The target was a bacterial ABM domain-containing protein. Its site comprised a helical face, a neighbouring strand and the acidic loop that follows it. All structures and binding outcomes here were computed rather than measured.

Target sequence: MIRLRGHMICTTADECAAVLAHVAEHTRLSRAEPGCLSFEVTPTDDPMMFEVMETFRSRDDFNAHQTRTRASRWFEATRNVLRDFRVEDLRN

Starting binder, a 116-residue nanobody: QLQLVESGGGLVQAGGSLRLSCTASGSMNIAGWFRQGPGKEREFVAVIFGSRGRTYYVDSVKGRFTISRDNAKNTLYLQMNSLKSEDTAVYYCAAAPGVSLGDLYWGKGTRVTVSS

Computed backbone of the complex, before any changes:
Amino acid sequence: MIRLRGHMICTTADECAAVLAHVAEHTRLSRAEPGCLSFEVTPTDDPMMFEVMETFRSRDDFNAHQTRTRASRWFEATRNVLRDFRVEDLRN
Amino acid sequence: QLQLVESGGGLVQAGGSLRLSCTASGSMNIAGWFRQGPGKEREFVAVIFGSRGRTYYVDSVKGRFTISRDNAKNTLYLQMNSLKSEDTAVYYCAAAPGVSLGDLYWGKGTRVTVSS
């Protein structure tokens, strides 16, 4: 099981607006992927920062998710937002 | 299942004001307004969230629009002042009872038309 967790960190109001405009559809598409076990984006007390938590059944499922994400409207709209993520391989 | 009903849309001249309301069937931990203009993608307008009621606005409406929430009435408001023709859109209320932005429920929208 692969877990991604960390933060998306905005530096401008337009970057935050892009996250808020696209995150619901990106979440829906991610949760619909084969092997996506969980996908959450949550506001923090910092209005410029969002918490991200994702889990996938396998490394291959995670890689497939990353490929779709890089081609998505979500990534196009949020490409400049700083992503501070840690990816872990979980042993149950 | 959270049900959301917007009201308060209408026709207004540029420079005018409108107040939108959104009544929810239950609690809203995250609540916000989005809009979709003619031929455009839906865009974020304003959000209020957290126990402190933090607010955030897209730059194009900052200083003109005010989001507020009455938790006792399960009602979200958007006060829109100094309206511009560019504000013409269908405005959607969105809310989540929990903390995830992916779990938003949506209203059917209310139309705002700003004539020049």

Numbering ran sequentially along each chain, with no antibody scheme. At the start, the binder's F34, F44, Y56 and L101 lay against a largely nonpolar patch around target L20, while its E41 and D103 formed salt bridges with target R73 and R31. Each candidate carried one or more substitutions in the binder and was compared with the parent, the best design so far. Substitutions were carried forward only when predicted binding improved.

The first candidate was L101→V. The leucine had nestled among target L20, V23, P43 and F50, its backbone hydrogen-bonded to that of target V41. The substitution was flagged as probably binding far more loosely than the parent. No reliable bound arrangement emerged. Valine is shorter and branches next to the backbone, so it probably could not fill the same hydrophobic space.

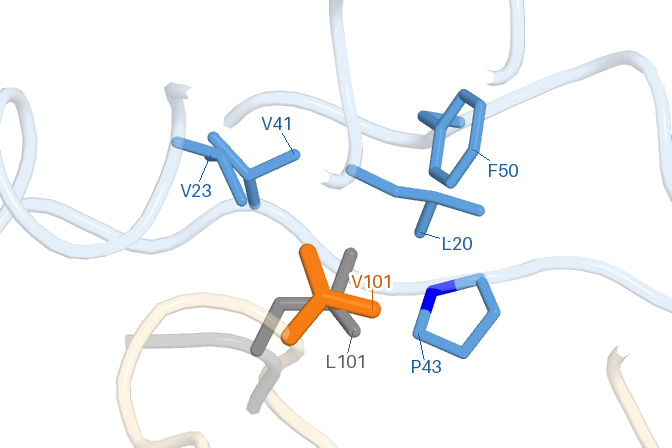
L101→V, with the old side chain gray, the new one orange, and target L20, V23, V41, P43 and F50 blue. Dashes in these pictures mark polar contacts in a single prediction; a bond that most other predictions lack is treated as absent in the text.

The next candidate combined F49→L, V99→P and S100→N. F49 had rested on target P43 and V99 on target T42, while S100 hydrogen-bonded to target E40. Under these substitutions, predicted binding was better, and this became the parent. L49 still met target P43, N100 lay against target E40, and P99 only grazed target V41 to P43. Binder R52 gained a salt bridge to target D45, and binder D103 was no longer near the like-charged target E40. Proline may have stiffened the loop in a useful shape, but no substitution could be credited alone.

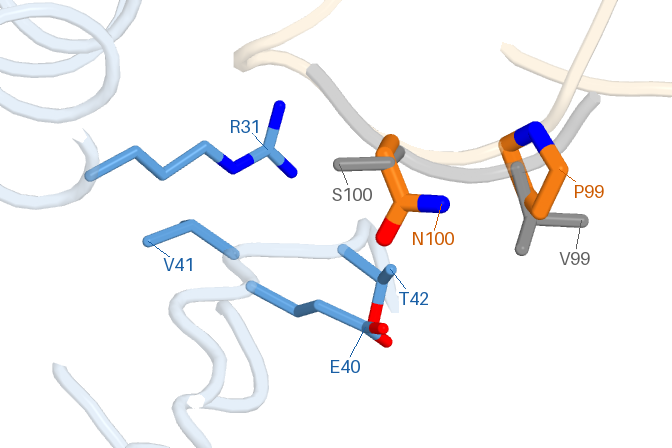
S100→N and V99→P beside target R31, E40, V41 and T42.

R52→G, A96→Q and N100→V came together. R52 had paired with target D45 and N100 had touched target E40; A96 had no steady partner. With these substitutions, predicted binding weakened sharply. The binder could not be placed with confidence, so there were no contacts to show which change mattered.

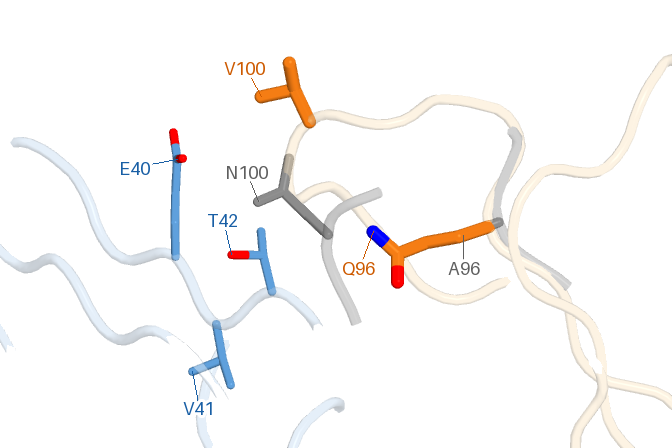
N100→V and A96→Q laid onto the parent's pose, near target E40, V41 and T42.

Another candidate carried A96→G, P99→V and N100→V. A96 had made no lasting contact, P99 had brushed the target strand, and N100 had met target E40. Following these substitutions, the binder was expected to bind far less tightly. Its position was uncertain. Adding a glycine while removing a proline may have left the loop too flexible, though the lost asparagine could also have mattered.

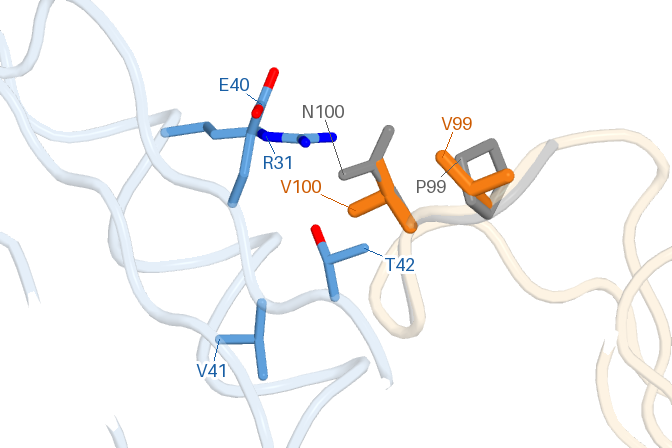
N100→V and P99→V beside target R31, E40, V41 and T42.

N100→P changed only the residue lying against target E40. Grafting it onto the parent greatly loosened the modelled grip. No dependable complex was found. Proline removes both the polar side chain and the backbone NH and restricts backbone angles, which may have disturbed the pairing of neighbouring L101 with the target strand.

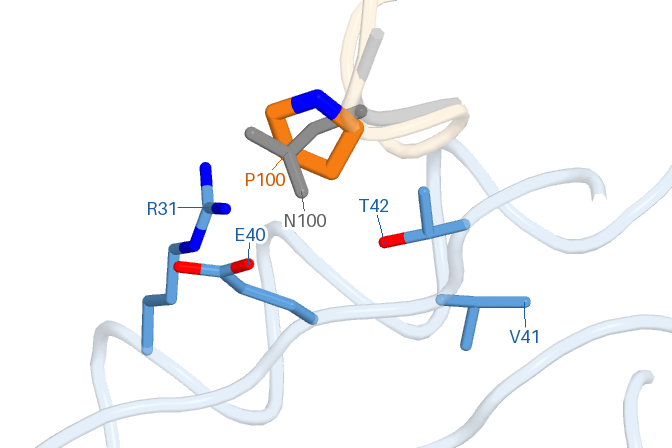
N100→P beside target R31, E40, V41 and T42.

L49→F, Y56→N and G102→R followed. L49 had touched target P43, Y56 had covered target C16, L20 and P47, and G102 had skimmed target A24, T27, R31 and V41. Predicted binding under these substitutions was severely impaired, with no clear binding mode. An arginine might have been crowded and repelled near target R31, and asparagine offers less packing surface than tyrosine, but neither effect was isolated.

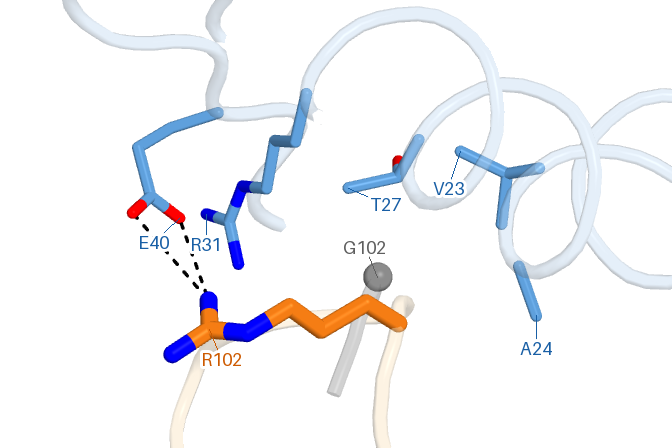
G102→R beside target V23, A24, T27, R31 and E40.

The next set was P97→G, P99→V and N100→S. P97 had no steady target contact, P99 had lightly touched the target strand, and N100 had leaned on target E40. This candidate was flagged as probably looser than the parent. V99 and S100 recovered their original contacts with target T42 and E40, and binder D103 again approached target E40. That repulsion may have contributed, as may the flexibility from losing two prolines.

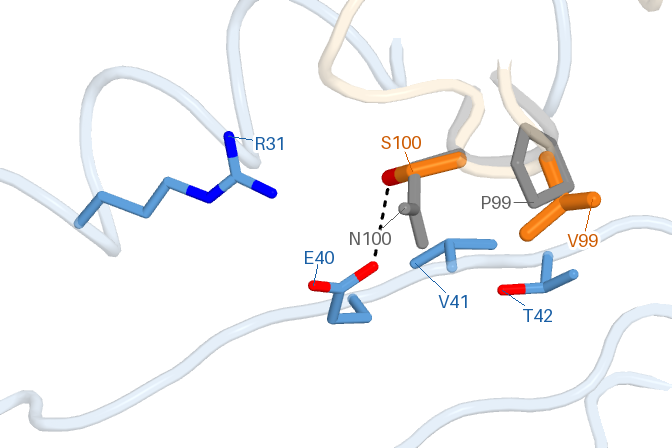
N100→S and P99→V beside target R31, E40, V41 and T42.

N100→L, L101→I and G102→M altered consecutive residues. N100 had met target E40, L101 had filled the hollow lined by target L20, V23, V41, P43 and F50, and G102 had grazed the target helix. Under these substitutions, computed binding was much worse, and no trustworthy pose remained. A β-branched residue at 101 with a bulky neighbour at 102 plausibly fitted this confined region poorly.

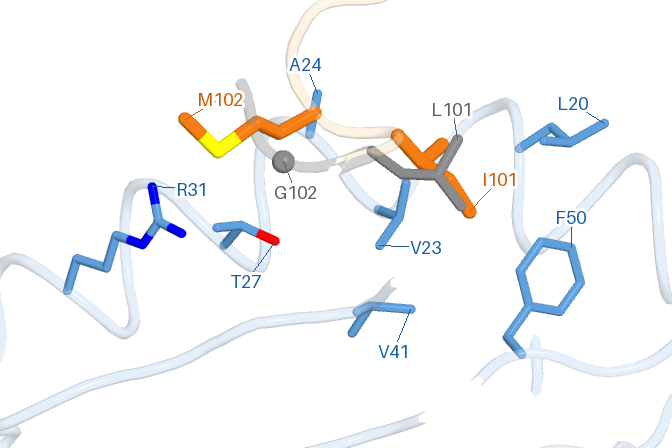
L101→I and G102→M among target L20, V23, A24, T27, R31, V41 and F50.

L104→G removed a side chain that had rested on target A24. With this substitution, predicted binding weakened greatly. The binder found no convincing placement. So modest a contact hardly explained the loss; the leucine may also have supported its own loop, which glycine would leave more mobile.

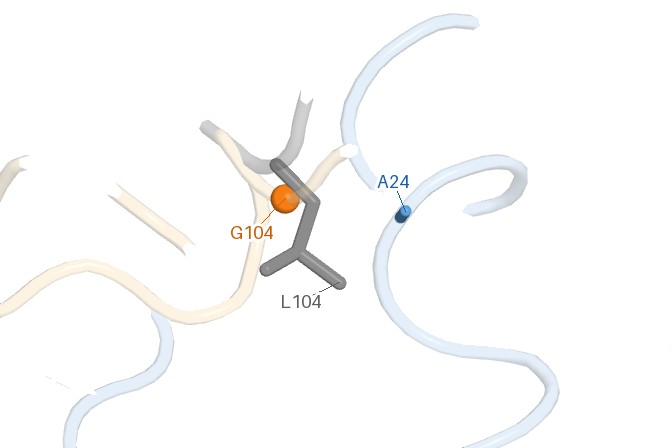
L104→G beside target A24.

R54→S replaced an arginine that had lain against target D45 and hydrogen-bonded to its backbone. Following this substitution, the binder was predicted to bind less tightly. S54 made no steady target contact. Serine was probably too short to reach the acidic loop, and it offered no complementary charge.

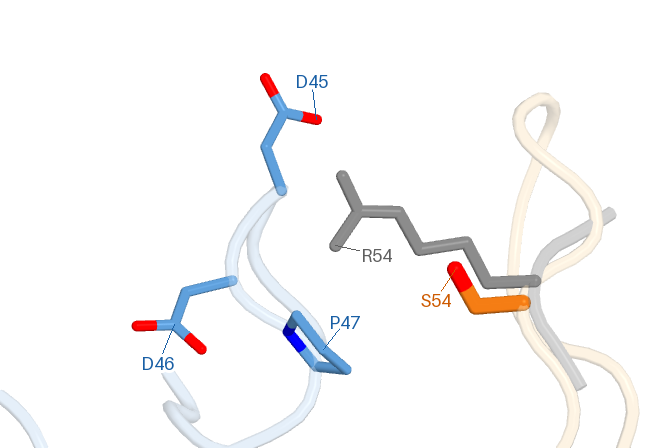
R54→S beside target D45, D46 and P47.

D103→Y changed the aspartate that had formed a salt bridge with target R31. Grafting it onto the parent loosened the predicted grip drastically, leaving the bound geometry unresolved. A neutral aromatic ring presumably could not replace the attraction between carboxylate and arginine.

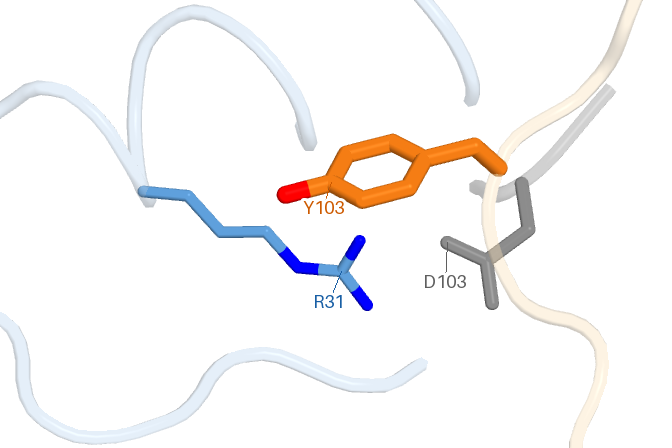
D103→Y laid onto the parent's pose, near target R31.

I30→V was then combined with P99→V and N100→V. I30 had just reached target P43, P99 had skimmed the target strand, and N100 had contacted target E40. Modelled binding under these substitutions was heavily impaired, and the binder could not be positioned reliably. Valine at 100 had again accompanied a large loss, suggesting a poor fit, though it was never tested alone.

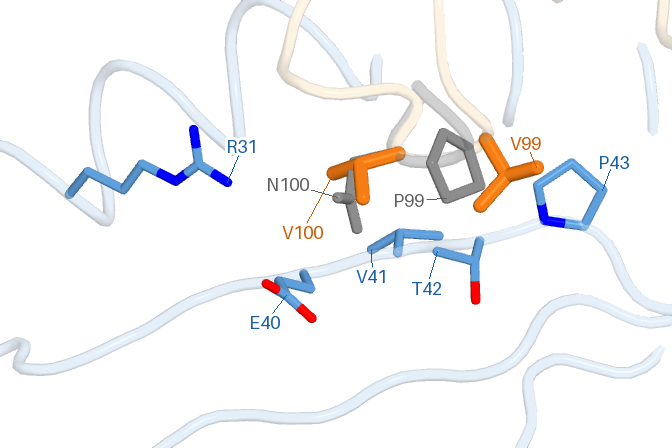
N100→V and P99→V beside target R31, E40, V41, T42 and P43.

R52→Y exchanged the arginine paired with target D45 for an aromatic residue. It was flagged as probably looser than the parent. Y52 had no lasting contact with the target. The salt bridge was gone, but this candidate alone could not show whether that mattered or whether the bulky ring suited the binder's loop poorly.

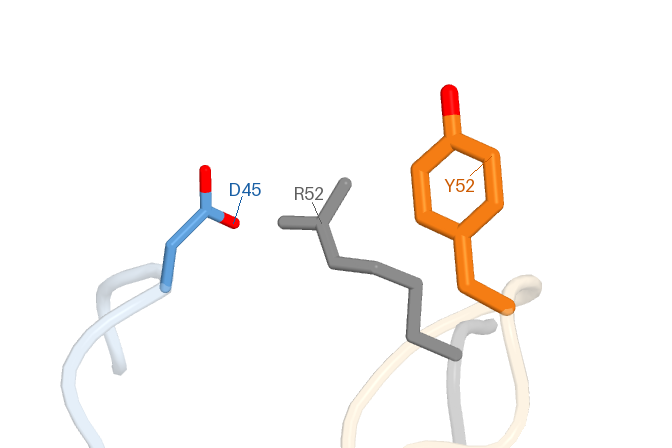
R52→Y beside target D45.

I30→L, L49→H and R54→L came next. I30 had brushed target P43, L49 had pressed against it, and R54 had hydrogen-bonded to the backbone of target D45. Under these substitutions, predicted binding was far worse, with no well-defined complex. Leucine's side chain cannot donate that hydrogen bond, and polar histidine may have been a poorer partner for a proline ring.

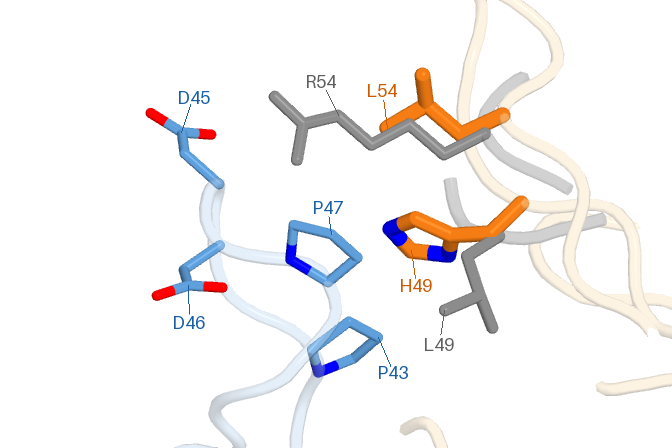
L49→H and R54→L laid onto the parent's pose, near target P43, D45, D46 and P47.

Another candidate joined R54→W, P99→V and N100→F. R54 had held target D45, P99 had grazed the target strand, and N100 had touched target E40. With these substitutions, computed binding weakened greatly. W54 settled on target P47, V99 on target T42, and F100 on target E40 and T42. Binder V47 replaced F34 against target L20, binder R52 lost its salt bridge, and binder D103 neared target E40. The new nonpolar packing apparently could not compensate for poorer polar matching along this acidic stretch.

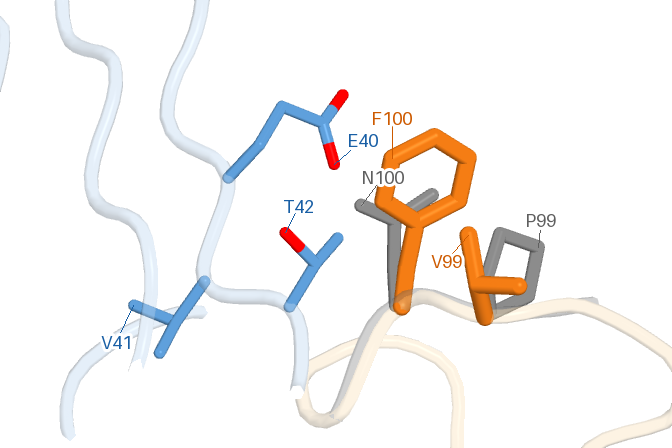
N100→F and P99→V beside target E40, V41 and T42.

D103→G removed the side chain that had paired with target R31. Following this substitution, the binder was expected to bind much less tightly, and no credible pose emerged. Since both tyrosine and glycine fared badly here, the missing carboxylate was a likelier cause than size.

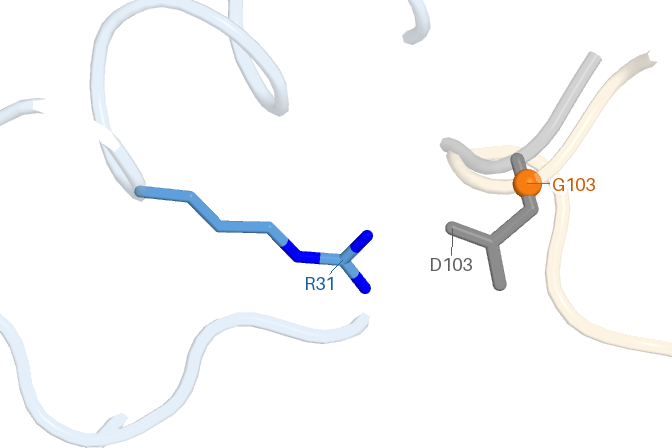
D103→G beside target R31.

R52→I put a branched hydrophobic residue in place of the arginine bridged to target D45. Grafting it onto the parent improved the predicted grip, and the substitution was kept. I52 had no steady target contact, but binder R54 gained a hydrogen bond to the backbone of target T44 and packing against target P47. Binder V47 also took over from F34 at target L20. The salt bridge therefore seemed dispensable: isoleucine, unlike tyrosine, may have shaped the loop so that R54 sat better.

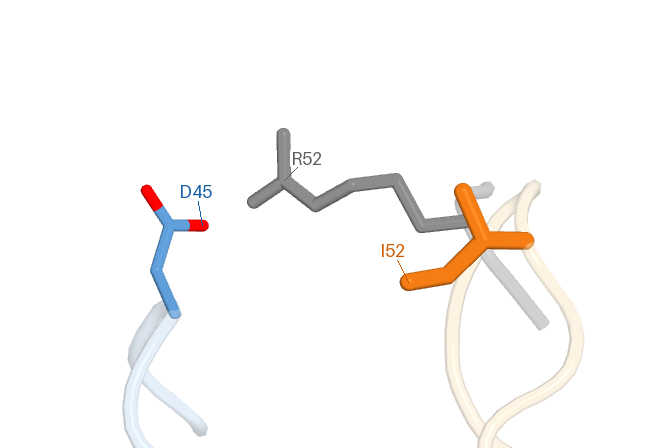
R52→I beside target D45.

That candidate was the best overall, carrying F49→L, R52→I, V99→P and S100→N. Its predicted binding was far better than that of the starting design, with moderate confidence in the modelled interface.

Final sequence: QLQLVESGGGLVQAGGSLRLSCTASGSMNIAGWFRQGPGKEREFVAVILGSIGRTYYVDSVKGRFTISRDNAKNTLYLQMNSLKSEDTAVYYCAAAPGPNLGDLYWGKGTRVTVSS

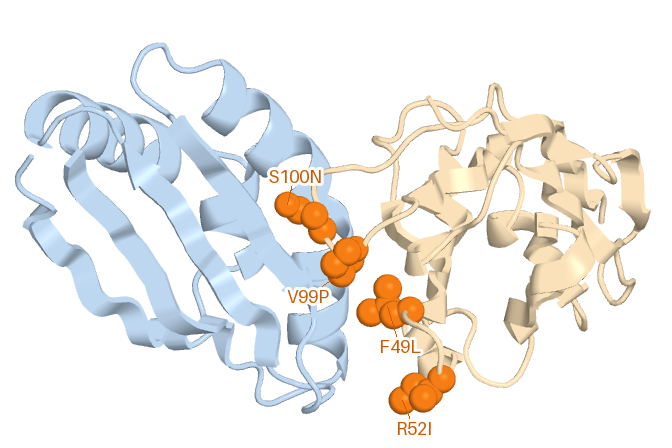
The final complex, with the target pale blue, the binder pale orange and the side chains that differ from the start as orange spheres.

Taken together, the predictions favored a binder anchored by leucine at 101, seated among target L20, V23, V41, P43 and F50 and paired with the backbone of target V41. Single substitutions also supported aspartate at binder 103 opposite target R31, leucine at 104 against target A24, and arginine at 54, long enough to hydrogen-bond to the backbone of the target's acidic loop. Binder F34, F44, V47, L49 and Y56 covered the surrounding nonpolar surface, and binder E41 paired with target R73, although none of these was tested alone.

In the binder's loops, the predictions preferred isoleucine to arginine or tyrosine at 52. Mostly on the evidence of combined substitutions, they also favored proline at 99, a small polar residue such as asparagine at 100, and glycine at 102. They disfavored β-branching at 101, proline or hydrophobic residues at 100, loss of the charge at 103, and trimming the side chain at 54 or 104.